# Side-chain replacements in an antibody Fv against a bacterial VOC family protein

The target, a bacterial VOC family protein: MGAPVEWFDIMGKDGEQLKKFYSSLFGWKINSDNPMNYGVTDTDSGRGIGGGIATDEQGQPSVTIYITVKDINAKLKEIKTSGGSVLIERTVIPEMVTFAIFSDPDGNKIGLVEETECHDG

The starting Fv, with its heavy (H:) and light (L:) chains each numbered sequentially: VH: QVQLVQSGSELKKPGASVKVSCKASGYTFTYAIINWVRQAPGQGLEWMGWISFQNGKLTYAQGFTGRFVFSLDTSVSTAYLQISSLKAEDTAVYYCARENFLPFLSPYSNRGFNVWGQGTTVTVSS VL: DIQMTQSPSTLSASVGDRVTITCRASQSVFSYLAWYQQKPGKAPKLLIYKASKLQSGVPSRFSGSGSGTEFTLTISSLQPDDFATYYCQQYWEVPYTFGQGTKLEIK

Predicted starting complex, target first:
């Protein structure tokens, strides 16, 4: 019935320090072998969700969760009437993801991911 | 829909150079990573490294840190593999392959190499 | 470097057979494993990503399973179009590495 949270991002001014912090304290294996130095982890527990850890370009610390919904535009309309605001409109990245970013009434930045129906369009 | 089209096959002599092109069309150059993969005659697939269209960063596999150079021309959406001082053992099919990576939304990224160029055969013989 | 070892190297089978190909990693790659099909003279084609997820347009007779160091590709009922070479590939960490391949031949 509810929409699931399937990803998180932890961002801060020193992403390398953050990676060491979470890896040493919680045993996360974190792989950053990509051009963006974005740390990816499944948290290595066999349950729960995975996430990313990286440096924020503006030096702003944040924790963002991503909620999977069926229709981002419908949800963004509901969010706007409920006191939230849209930070990034529905954006399609072909063959990967459709997402958006909103701000809740207290200013927390939260992601939306659109549920992808397989190849039946 | 994303498509990778490579330049045509090349016949070269030892000591020459070759530059293989890989032109991408369709949406999504911002997050594309182009991987280069070599396949020698009758052999398996060997990862050579990658280059990112977003920022030009690249990595070479250890065996490819000398005579092999990856580059981009973003104005024409094209990645290049240049091989200098060609040797007979460079005879192979060279593939480019796209990997999608998002630095903030990873549950749907990391889908392996989902788009491949058709391959460019480089033959080095005297 | 993470070594990927496939077995068997060659597999003979008939149309309609169920076949299984295995792939072992020298250390955990979690679920970051892909399977590719390659026919002679053609580029590899992605079949399975993230160990078990079927790529769009791939027939449902293909399936993948496993995590960590042990992975399998299963074809539930072989079709004539399935005779090819199959590769596993880890993409958890660079250098990305492929298994040596499994050639699936008609019996």
């Amino acid at each position: 019935m509810g929409a699931p949270v399937e990803w998180f991002d932890i961002m801060g001014k020193d992403g390398e320090q953050l990676k060491k912090f979470y890896s040493s304290l919680f045993g996360w294996k974190i792989n950053s072998d990509n051009p963006m130095n974005y740390g990816v982890t499944d948290t290595d527990s066999g349950r729960g969700i995975g996430g990313g850890i990286a440096t924020d370009e503006q030096g702003q610390p944040s924790v963002t969760i991503y909620i999977t919904v069926k229709d981002i535009n419908a949800k963004l309309k509901e969010i706007k009437t409920s006191g939230g605001s849209v930070l990034i409109e529905r954006t399609v990245i072909p063959e990967m993801v459709t997402f958006a970013i909103f701000s809740d009434p207290d200013g927390n930045k939260i992601g939306l991911v659109e549920e992808t129906e397989c190849h039946d369009g | 829909q994303v498509q990778l089209v490579q330049s045509g096959s090349e016949l070269k002599k030892p000591g020459a150079s070759v530059k293989v092109s890989c032109k991408a069309s369709g949406y999504t150059f911002t997050y594309a990573i182009i991987n280069w993969v070599r396949q020698a005659p009758g052999q398996g697939l060997e990862w050579m490294g990658w280059i990112s269209f977003q920022n030009g960063k690249l990595t070479y596999a250890q065996g490819f840190t000398g005579r092999f150079v990856f580059s981009l021309d973003t104005s024409v959406s094209t990645a290049y593999l240049q091989i200098s001082s060609l040797k007979a053992e460079d005879t192979a099919v060279y593939y480019c392959a796209r990997e999608n990576f998002l630095p903030f939304l990873s549950p749907y990224s990391n889908r392996g190499f989902n788009v491949w160029g058709q391959g460019t055969t480089v033959t080095v013989s005297s | 470097d993470i070594q990927m070892t496939q077995s068997p190297s060659t597999l003979s089978a008939s149309v309609g057979d169920r076949v299984t190909i295995t792939c072992r990693a020298s250390q955990s790659v979690f679920s970051y494993l892909a399977w590719y099909q390659q026919k002679p003279g053609k580029a590899p084609k992605l079949l399975i990503y993230k160990a078990s997820k079927l790529q769009s347009g791939v027939p449902s007779r293909f399936s993948g399973s496993g995590s960590g160091t042990e992975f399998t590709l299963t074809i539930s009922s072989l079709q004539p179009d399935d005779f090819a070479t199959y590769y596993c590939q880890q993409y958890w960490e660079v250098p990305y590495t492929f298994g040596q391949g499994t050639k699936l031949e008609i019996k």

All structures and binding outcomes here are computed predictions, and none has been measured experimentally.

## 1. H:p.Tyr108Phe

This variant is predicted to bind better than the starting design and becomes the parent, the design on which further replacements are made. H:Tyr108, in CDR-H3, lies against target Val97 and Val113 (residues without a prefix belong to the target). Phenylalanine keeps these contacts and also reaches Glu6 and Trp7. Elsewhere, backbone hydrogen bonds appear from H:Pro103 to Tyr38 and from L:Val94 to Asp33.

Only a hydroxyl has been removed, so a reasonable inference is that the plain ring settles more easily against these largely nonpolar strand residues.

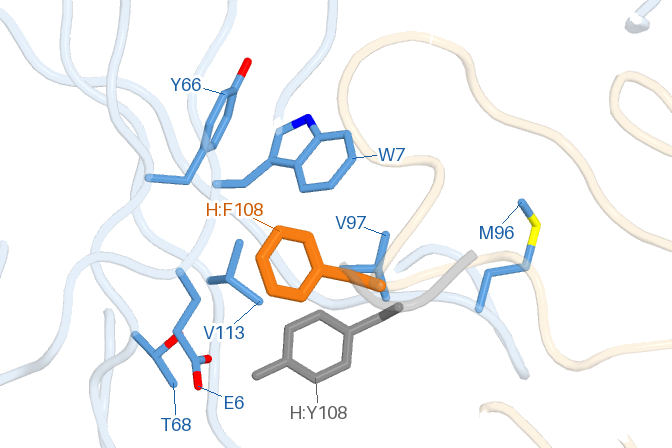
H:p.Tyr108Phe near target Glu6, Trp7, Val97 and Val113, with the old side chain gray, the new one orange and target residues blue. Here and below, any dashes link polar atoms that lie close in one sampled model; some don't hold up in repeat predictions, and the text doesn't count them.

## 2. H:p.Phe108Arg + H:p.Ser109Gln + L:p.Phe30Arg + L:p.Val94His

Predicted binding is weaker, and the parent stays. H:Arg108 forms a salt bridge with Glu6 but gives up the ring's contacts with Trp7, Val97 and Val113. H:Gln109 only grazes Tyr38 and Met96, whereas serine sat against Met96 and Val97. L:Arg30, in CDR-L1, pairs with Asp42 and Asp44 but loses Lys29, and L:His94, in CDR-L3, hydrogen bonds to Asp33.

Exposed charges already interact well with water, so the new pairs may not repay the lost nonpolar contact. The cost cannot be assigned to any one replacement.

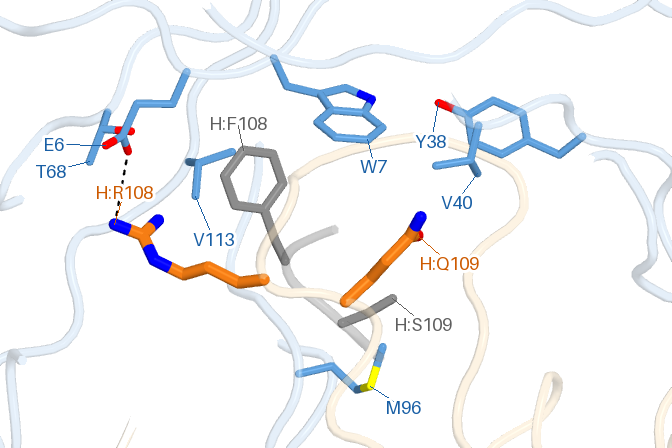
H:p.Phe108Arg + H:p.Ser109Gln, with target residues including Glu6, Trp7, Tyr38 and Met96.

## 3. L:p.Gln55His

The prediction is essentially unchanged, so the replacement is not kept. Neither glutamine nor histidine at this CDR-L2 position makes lasting contact with the target. L:Trp92 gains a contact with Lys29, to no evident benefit.

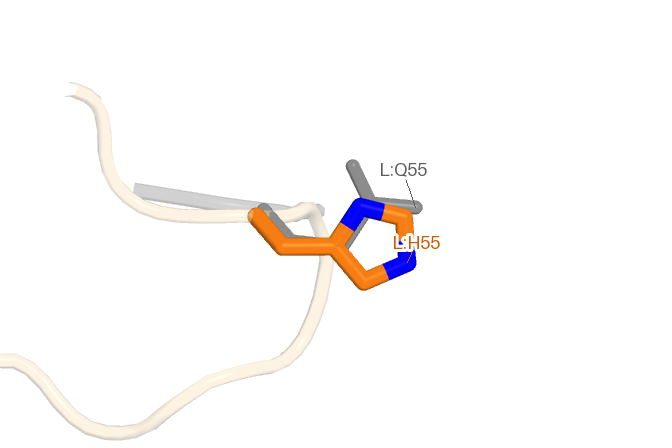
L:p.Gln55His, with no target residue near enough to be drawn.

## 4. H:p.Asn100Leu + H:p.Phe108Tyr + H:p.Ser109Gly + L:p.Gln55Glu

This variant is predicted to bind about as well as the parent, which is retained. H:Leu100 touches Met96 as asparagine did. H:Tyr108 hydrogen bonds to Glu6 and keeps both valines but loses Trp7. H:Gly109 leaves Val97 and only brushes Met96, while L:Glu55 stays clear of the target.

Tyrosine alone is less favorable than phenylalanine at H:108, so something here may offset it, perhaps the new hydrogen bond or the more hydrophobic H:Leu100.

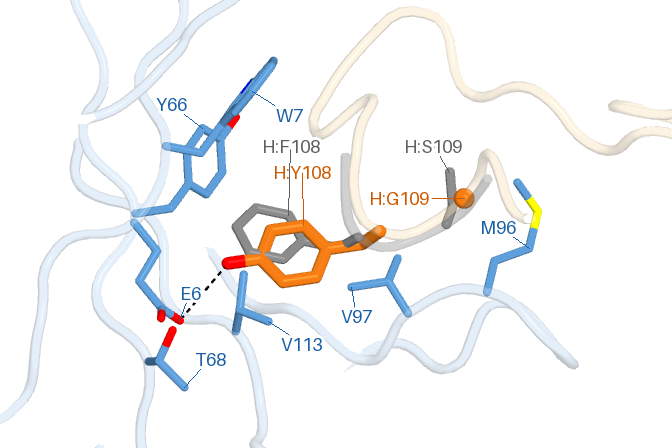
H:p.Phe108Tyr + H:p.Ser109Gly, with target Glu6, Trp7, Met96 and Val97 among the residues drawn.

## 5. H:p.Phe101Arg + L:p.Tyr96Leu

The pair is predicted to bind far worse and is discarded. In the parent, H:Phe101 of CDR-H3 rests against the target loop residues Asn34, Met36 and Tyr38, while L:Tyr96 of CDR-L3 just reaches Asp33. The variant cannot be placed reliably on the target, so its contacts are unknown.

Putting a charge where a ring meets methionine and tyrosine is a plausible cause. However, L:Tyr96 may also support the neighboring antibody loops.

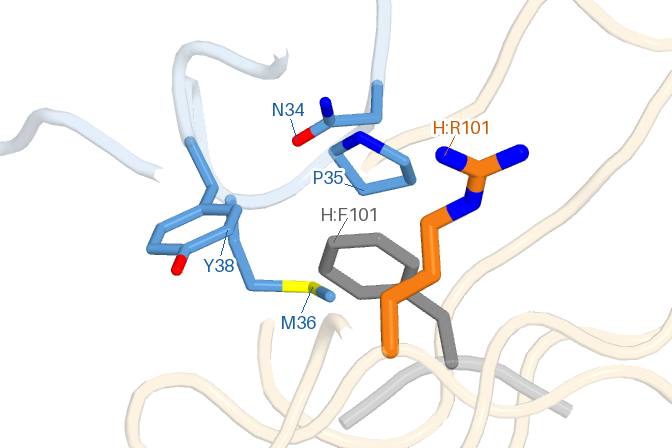
H:p.Phe101Arg beside target Asn34, Pro35, Met36 and Tyr38.

## 6. H:p.Ile33Pro + H:p.Trp50Phe + H:p.Arg98Pro + L:p.Tyr96Arg

Much weaker binding is predicted, and the parent stands. H:Ile33 (CDR-H1) and H:Trp50 (CDR-H2) normally cradle Pro35, with the tryptophan also touching Asn34. H:Arg98 supplies a salt bridge to Glu95, and L:Tyr96 lies at the edge of Asp33.

No dependable arrangement of the complex emerges, so any explanation is tentative. Proline restricts the backbone and lacks an amide hydrogen, and two of them could distort the heavy-chain loops, while the smaller ring at H:50 offers Pro35 less surface.

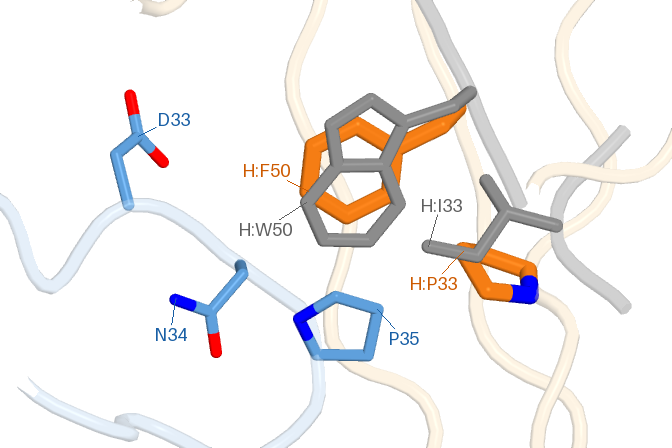
H:p.Ile33Pro + H:p.Trp50Phe next to target Asp33, Asn34 and Pro35.

## 7. H:p.Phe104Gly + H:p.Asn114Asp

These CDR-H3 replacements are predicted to bind more tightly, and both pass into the new parent. H:Phe104 lay against Tyr66 and Phe99. Glycine gives up those contacts and makes a backbone hydrogen bond to Tyr38, while the one from H:Pro103 disappears. H:114 only skims Glu95, whether it is asparagine or aspartate.

A large ring in contact with the target is not necessarily an asset: removing it may let the loop sit more comfortably. That is an inference, since H:Asp114 could also contribute.

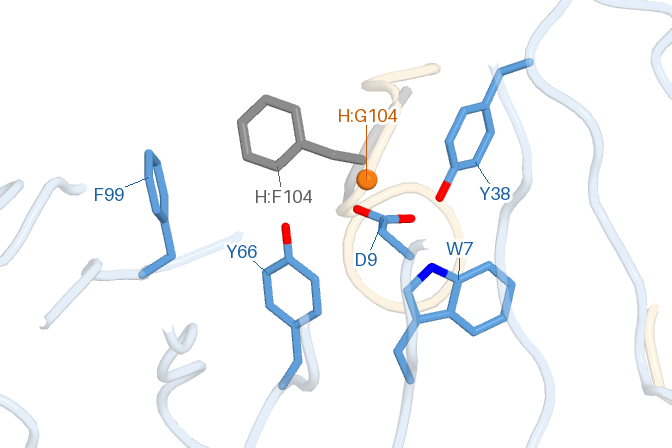
H:p.Phe104Gly among target Trp7, Asp9, Tyr38, Tyr66 and Phe99.

## 8. H:p.Thr28Arg + H:p.Leu102Phe + L:p.Ser56Asp + L:p.Glu93Leu

The variant is predicted to bind worse, and none of it is kept. H:Arg28 largely loses the contact that threonine had with Pro94. H:Phe102 meets Ile93 and Met96, just as leucine did. L:Asp56, like serine, has no stable partner, and L:Leu93 firms up a marginal contact with Asn31.

Other residues shift too. H:Phe108 loses Glu6, Trp7 and Tyr66, and H:Asp114 comes close to the similarly charged Glu95. The extra bulk at H:102 may displace CDR-H3, though the combination leaves this uncertain.

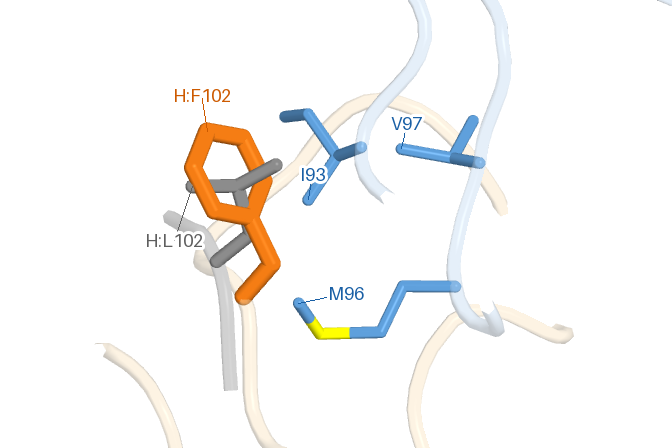
H:p.Leu102Phe beside target Ile93, Met96 and Val97.

## 9. H:p.Ser106Phe + H:p.Phe108Tyr + H:p.Ser109Gly + L:p.Phe30Gly

This set is predicted to bind more weakly, leaving the parent in place. H:Phe106 makes firm contact with Trp7 and Val40, which serine only brushed. However, H:Tyr108 loses Glu6, Trp7 and Tyr66, H:Gly109 slips away from Met96, and L:Gly30 abandons Lys29, Asp42 and Asp44.

The same replacements at H:108 and H:109 were tolerated in variant 4, on an earlier parent. Suspicion therefore falls on the missing light-chain ring or on crowding at H:106, but neither is tested alone.

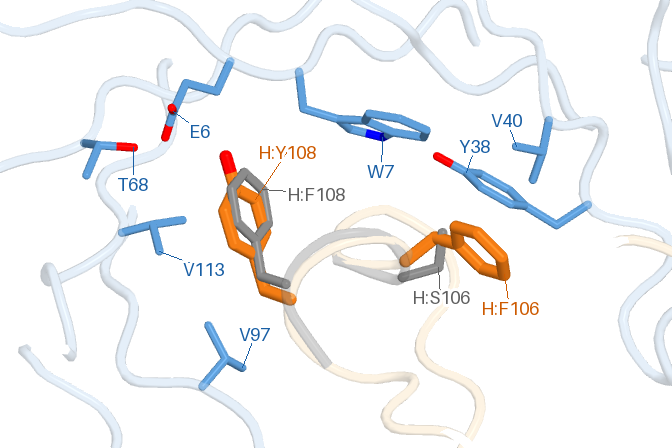
H:p.Ser106Phe + H:p.Phe108Tyr, with target residues including Trp7, Val40, Val97 and Val113.

## 10. H:p.Gly56Ser + H:p.Asn100Tyr + H:p.Leu102Ile + H:p.Gly104Ser

Tighter binding is predicted, and all four replacements are carried forward in a new parent. H:Tyr100 covers both Ile93 and Met96, where asparagine reached only Met96. H:Ile102 keeps Ile93 and releases Met96. H:Ser104 preserves the backbone bond to Tyr38 and adds a hydrogen bond to Asp9. H:56, in CDR-H2, stays off the target throughout.

Nearby, H:Arg111 now touches Met96 and bonds to the backbone of Glu95, while the salt bridge from H:Arg98 to Glu95 is lost. A ring on a hydrophobic patch and a small donor beside a carboxylate are both plausible gains, but their shares cannot be separated.

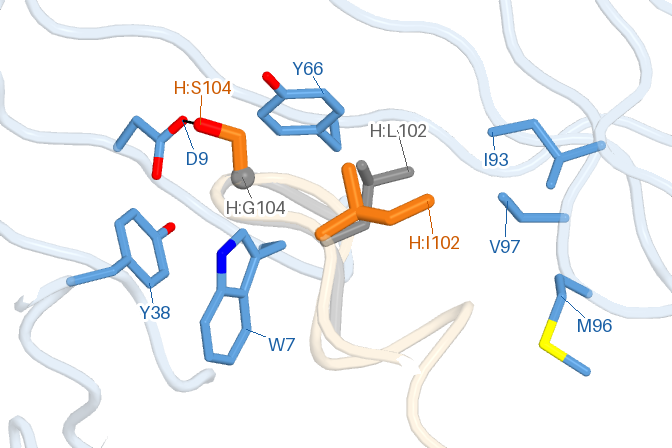
H:p.Leu102Ile + H:p.Gly104Ser, with target residues including Asp9, Tyr38, Ile93 and Met96.

## 11. H:p.Gln54Glu + H:p.Tyr100Pro + H:p.Ser104Phe + H:p.Asp114Asn

Here the variant is predicted to bind much worse, and it is dropped. H:Glu54 still touches Met36, now placing a charge against a nonpolar side chain. H:Pro100 keeps Met96 but loses Ile93. H:Phe104 leans on Tyr38 without the hydrogen bonds that serine made to Asp9 and Tyr38. H:Asn114 gains a bond to the Glu95 backbone as H:Arg111 loses its own.

The result fits a preference for a small residue at H:104, although the proline may also strain CDR-H3.

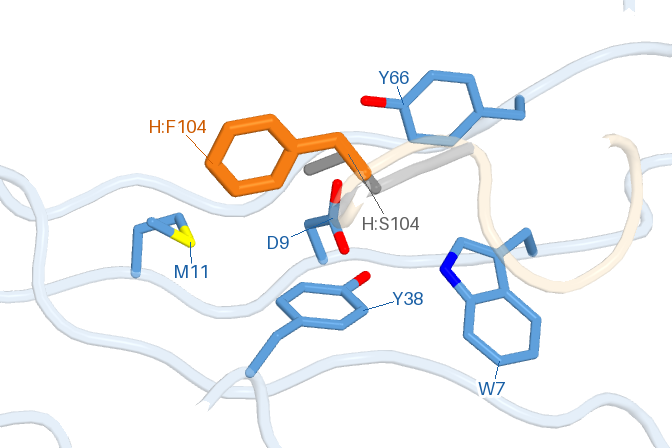
H:p.Ser104Phe among target Trp7, Asp9, Met11, Tyr38 and Tyr66.

## 12. H:p.Ile33Tyr + H:p.Gln54Met

Relative to the parent, which is kept, this pair is predicted to bind more weakly. H:Tyr33 retains Pro35 and adds Asn34, and H:Met54 touches Met36 as glutamine did. The contacts do not explain the decline. One possibility is that tyrosine crowds the space around Pro35.

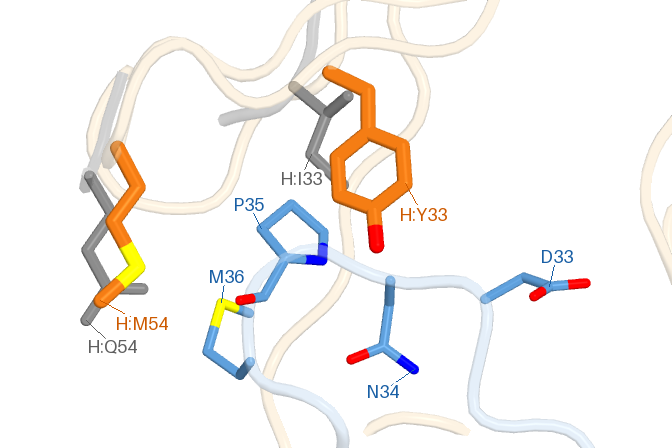
H:p.Ile33Tyr + H:p.Gln54Met along target Asp33, Asn34, Pro35 and Met36.

## 13. H:p.Leu105Phe + H:p.Phe108Trp + H:p.Arg111Tyr + L:p.Ser56Asp

The combination is predicted to bind worse and is not adopted. H:Phe105 adds Val97 and Val113 to leucine's partners, Tyr66 and Phe99. H:Trp108 keeps the earlier ring's contacts except Glu6. H:Tyr111 holds the bond to the Glu95 backbone but trades Met96 for His119, and L:Asp56 comes faintly within reach of Cys118 and His119.

Meanwhile H:Tyr100 loses Ile93 and H:Ser109 loses Val97. The enlarged side chains at H:105 and H:108 may compete for the same surface and move the loop.

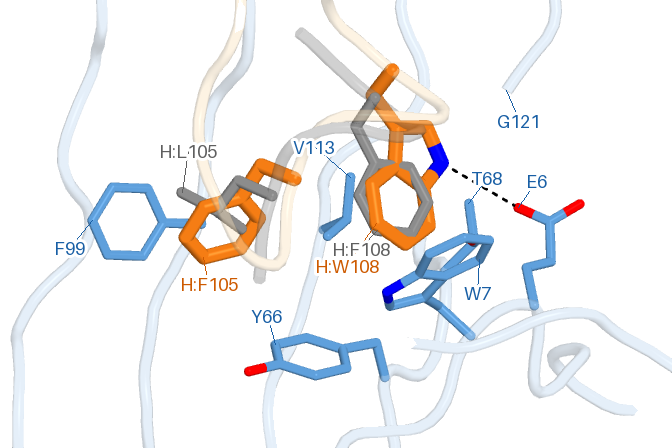
H:p.Leu105Phe + H:p.Phe108Trp, with target residues including Trp7, Tyr66, Phe99 and Val113.

## 14. H:p.Asp114Phe

This single replacement is predicted to bind more weakly, so aspartate stays. H:Asp114 only grazes Met96, and phenylalanine only grazes Glu95, so direct contacts explain little. H:Tyr100 loses Ile93, which suggests that this position near the base of CDR-H3 acts through the shape of the loop.

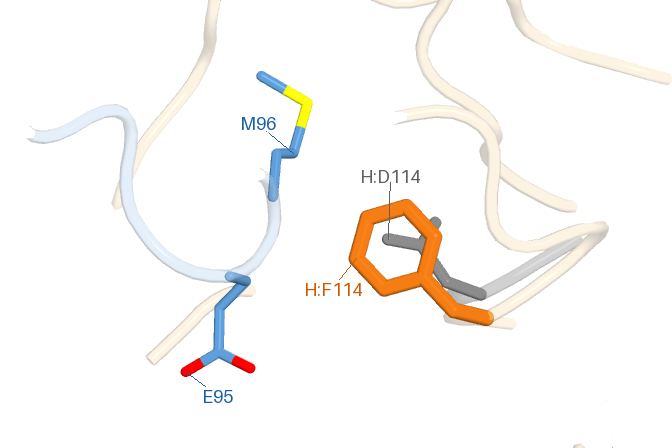
H:p.Asp114Phe near target Glu95 and Met96.

## The resulting design and what the target favors

The best design overall is variant 10, which has a confidently modelled interface and is predicted to bind far better than the starting Fv. It carries H:p.Gly56Ser + H:p.Asn100Tyr + H:p.Leu102Ile + H:p.Phe104Ser + H:p.Tyr108Phe + H:p.Asn114Asp, with the light chain unchanged.

Its sequence: VH: QVQLVQSGSELKKPGASVKVSCKASGYTFTYAIINWVRQAPGQGLEWMGWISFQNSKLTYAQGFTGRFVFSLDTSVSTAYLQISSLKAEDTAVYYCAREYFIPSLSPFSNRGFDVWGQGTTVTVSS VL: DIQMTQSPSTLSASVGDRVTITCRASQSVFSYLAWYQQKPGKAPKLLIYKASKLQSGVPSRFSGSGSGTEFTLTISSLQPDDFATYYCQQYWEVPYTFGQGTKLEIK

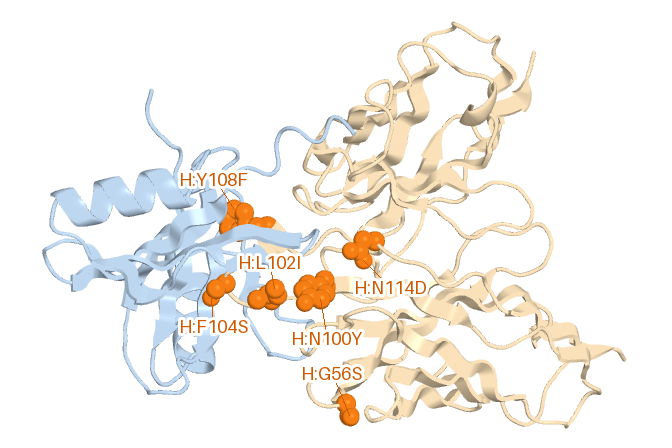
The whole final complex, with the target pale blue, the binder pale orange and side chains that differ from the start as orange spheres.

The predictions favor a CDR-H3 that covers the target's nonpolar strand residues with side chains of well-matched size. The clearest case is phenylalanine at H:108, against Trp7, Tyr66, Val97 and Val113. With less certainty, they favor leucine at H:105 for Tyr66 and Phe99, tyrosine at H:100 for Ile93 and Met96, and an aliphatic residue at H:102 for Ile93. H:104 appears to suit a small residue, with serine able to bond to Asp9 and Tyr38. H:Arg111 engages the backbone of Glu95 and Met96, and aspartate is preferred to phenylalanine at H:114.

The target loop around Pro35 is held by H:Ile33, H:Trp50 and the ring of H:Phe101, while L:Phe30, L:Trp92 and L:Val94 cover Asp42 and Asp44, Asn31 and Asp33, respectively. These are best preserved. On the evidence of combined replacements, the predictions argue against trading interface rings for charges, putting proline into the heavy-chain loops, and adding bulk where side chains already fit.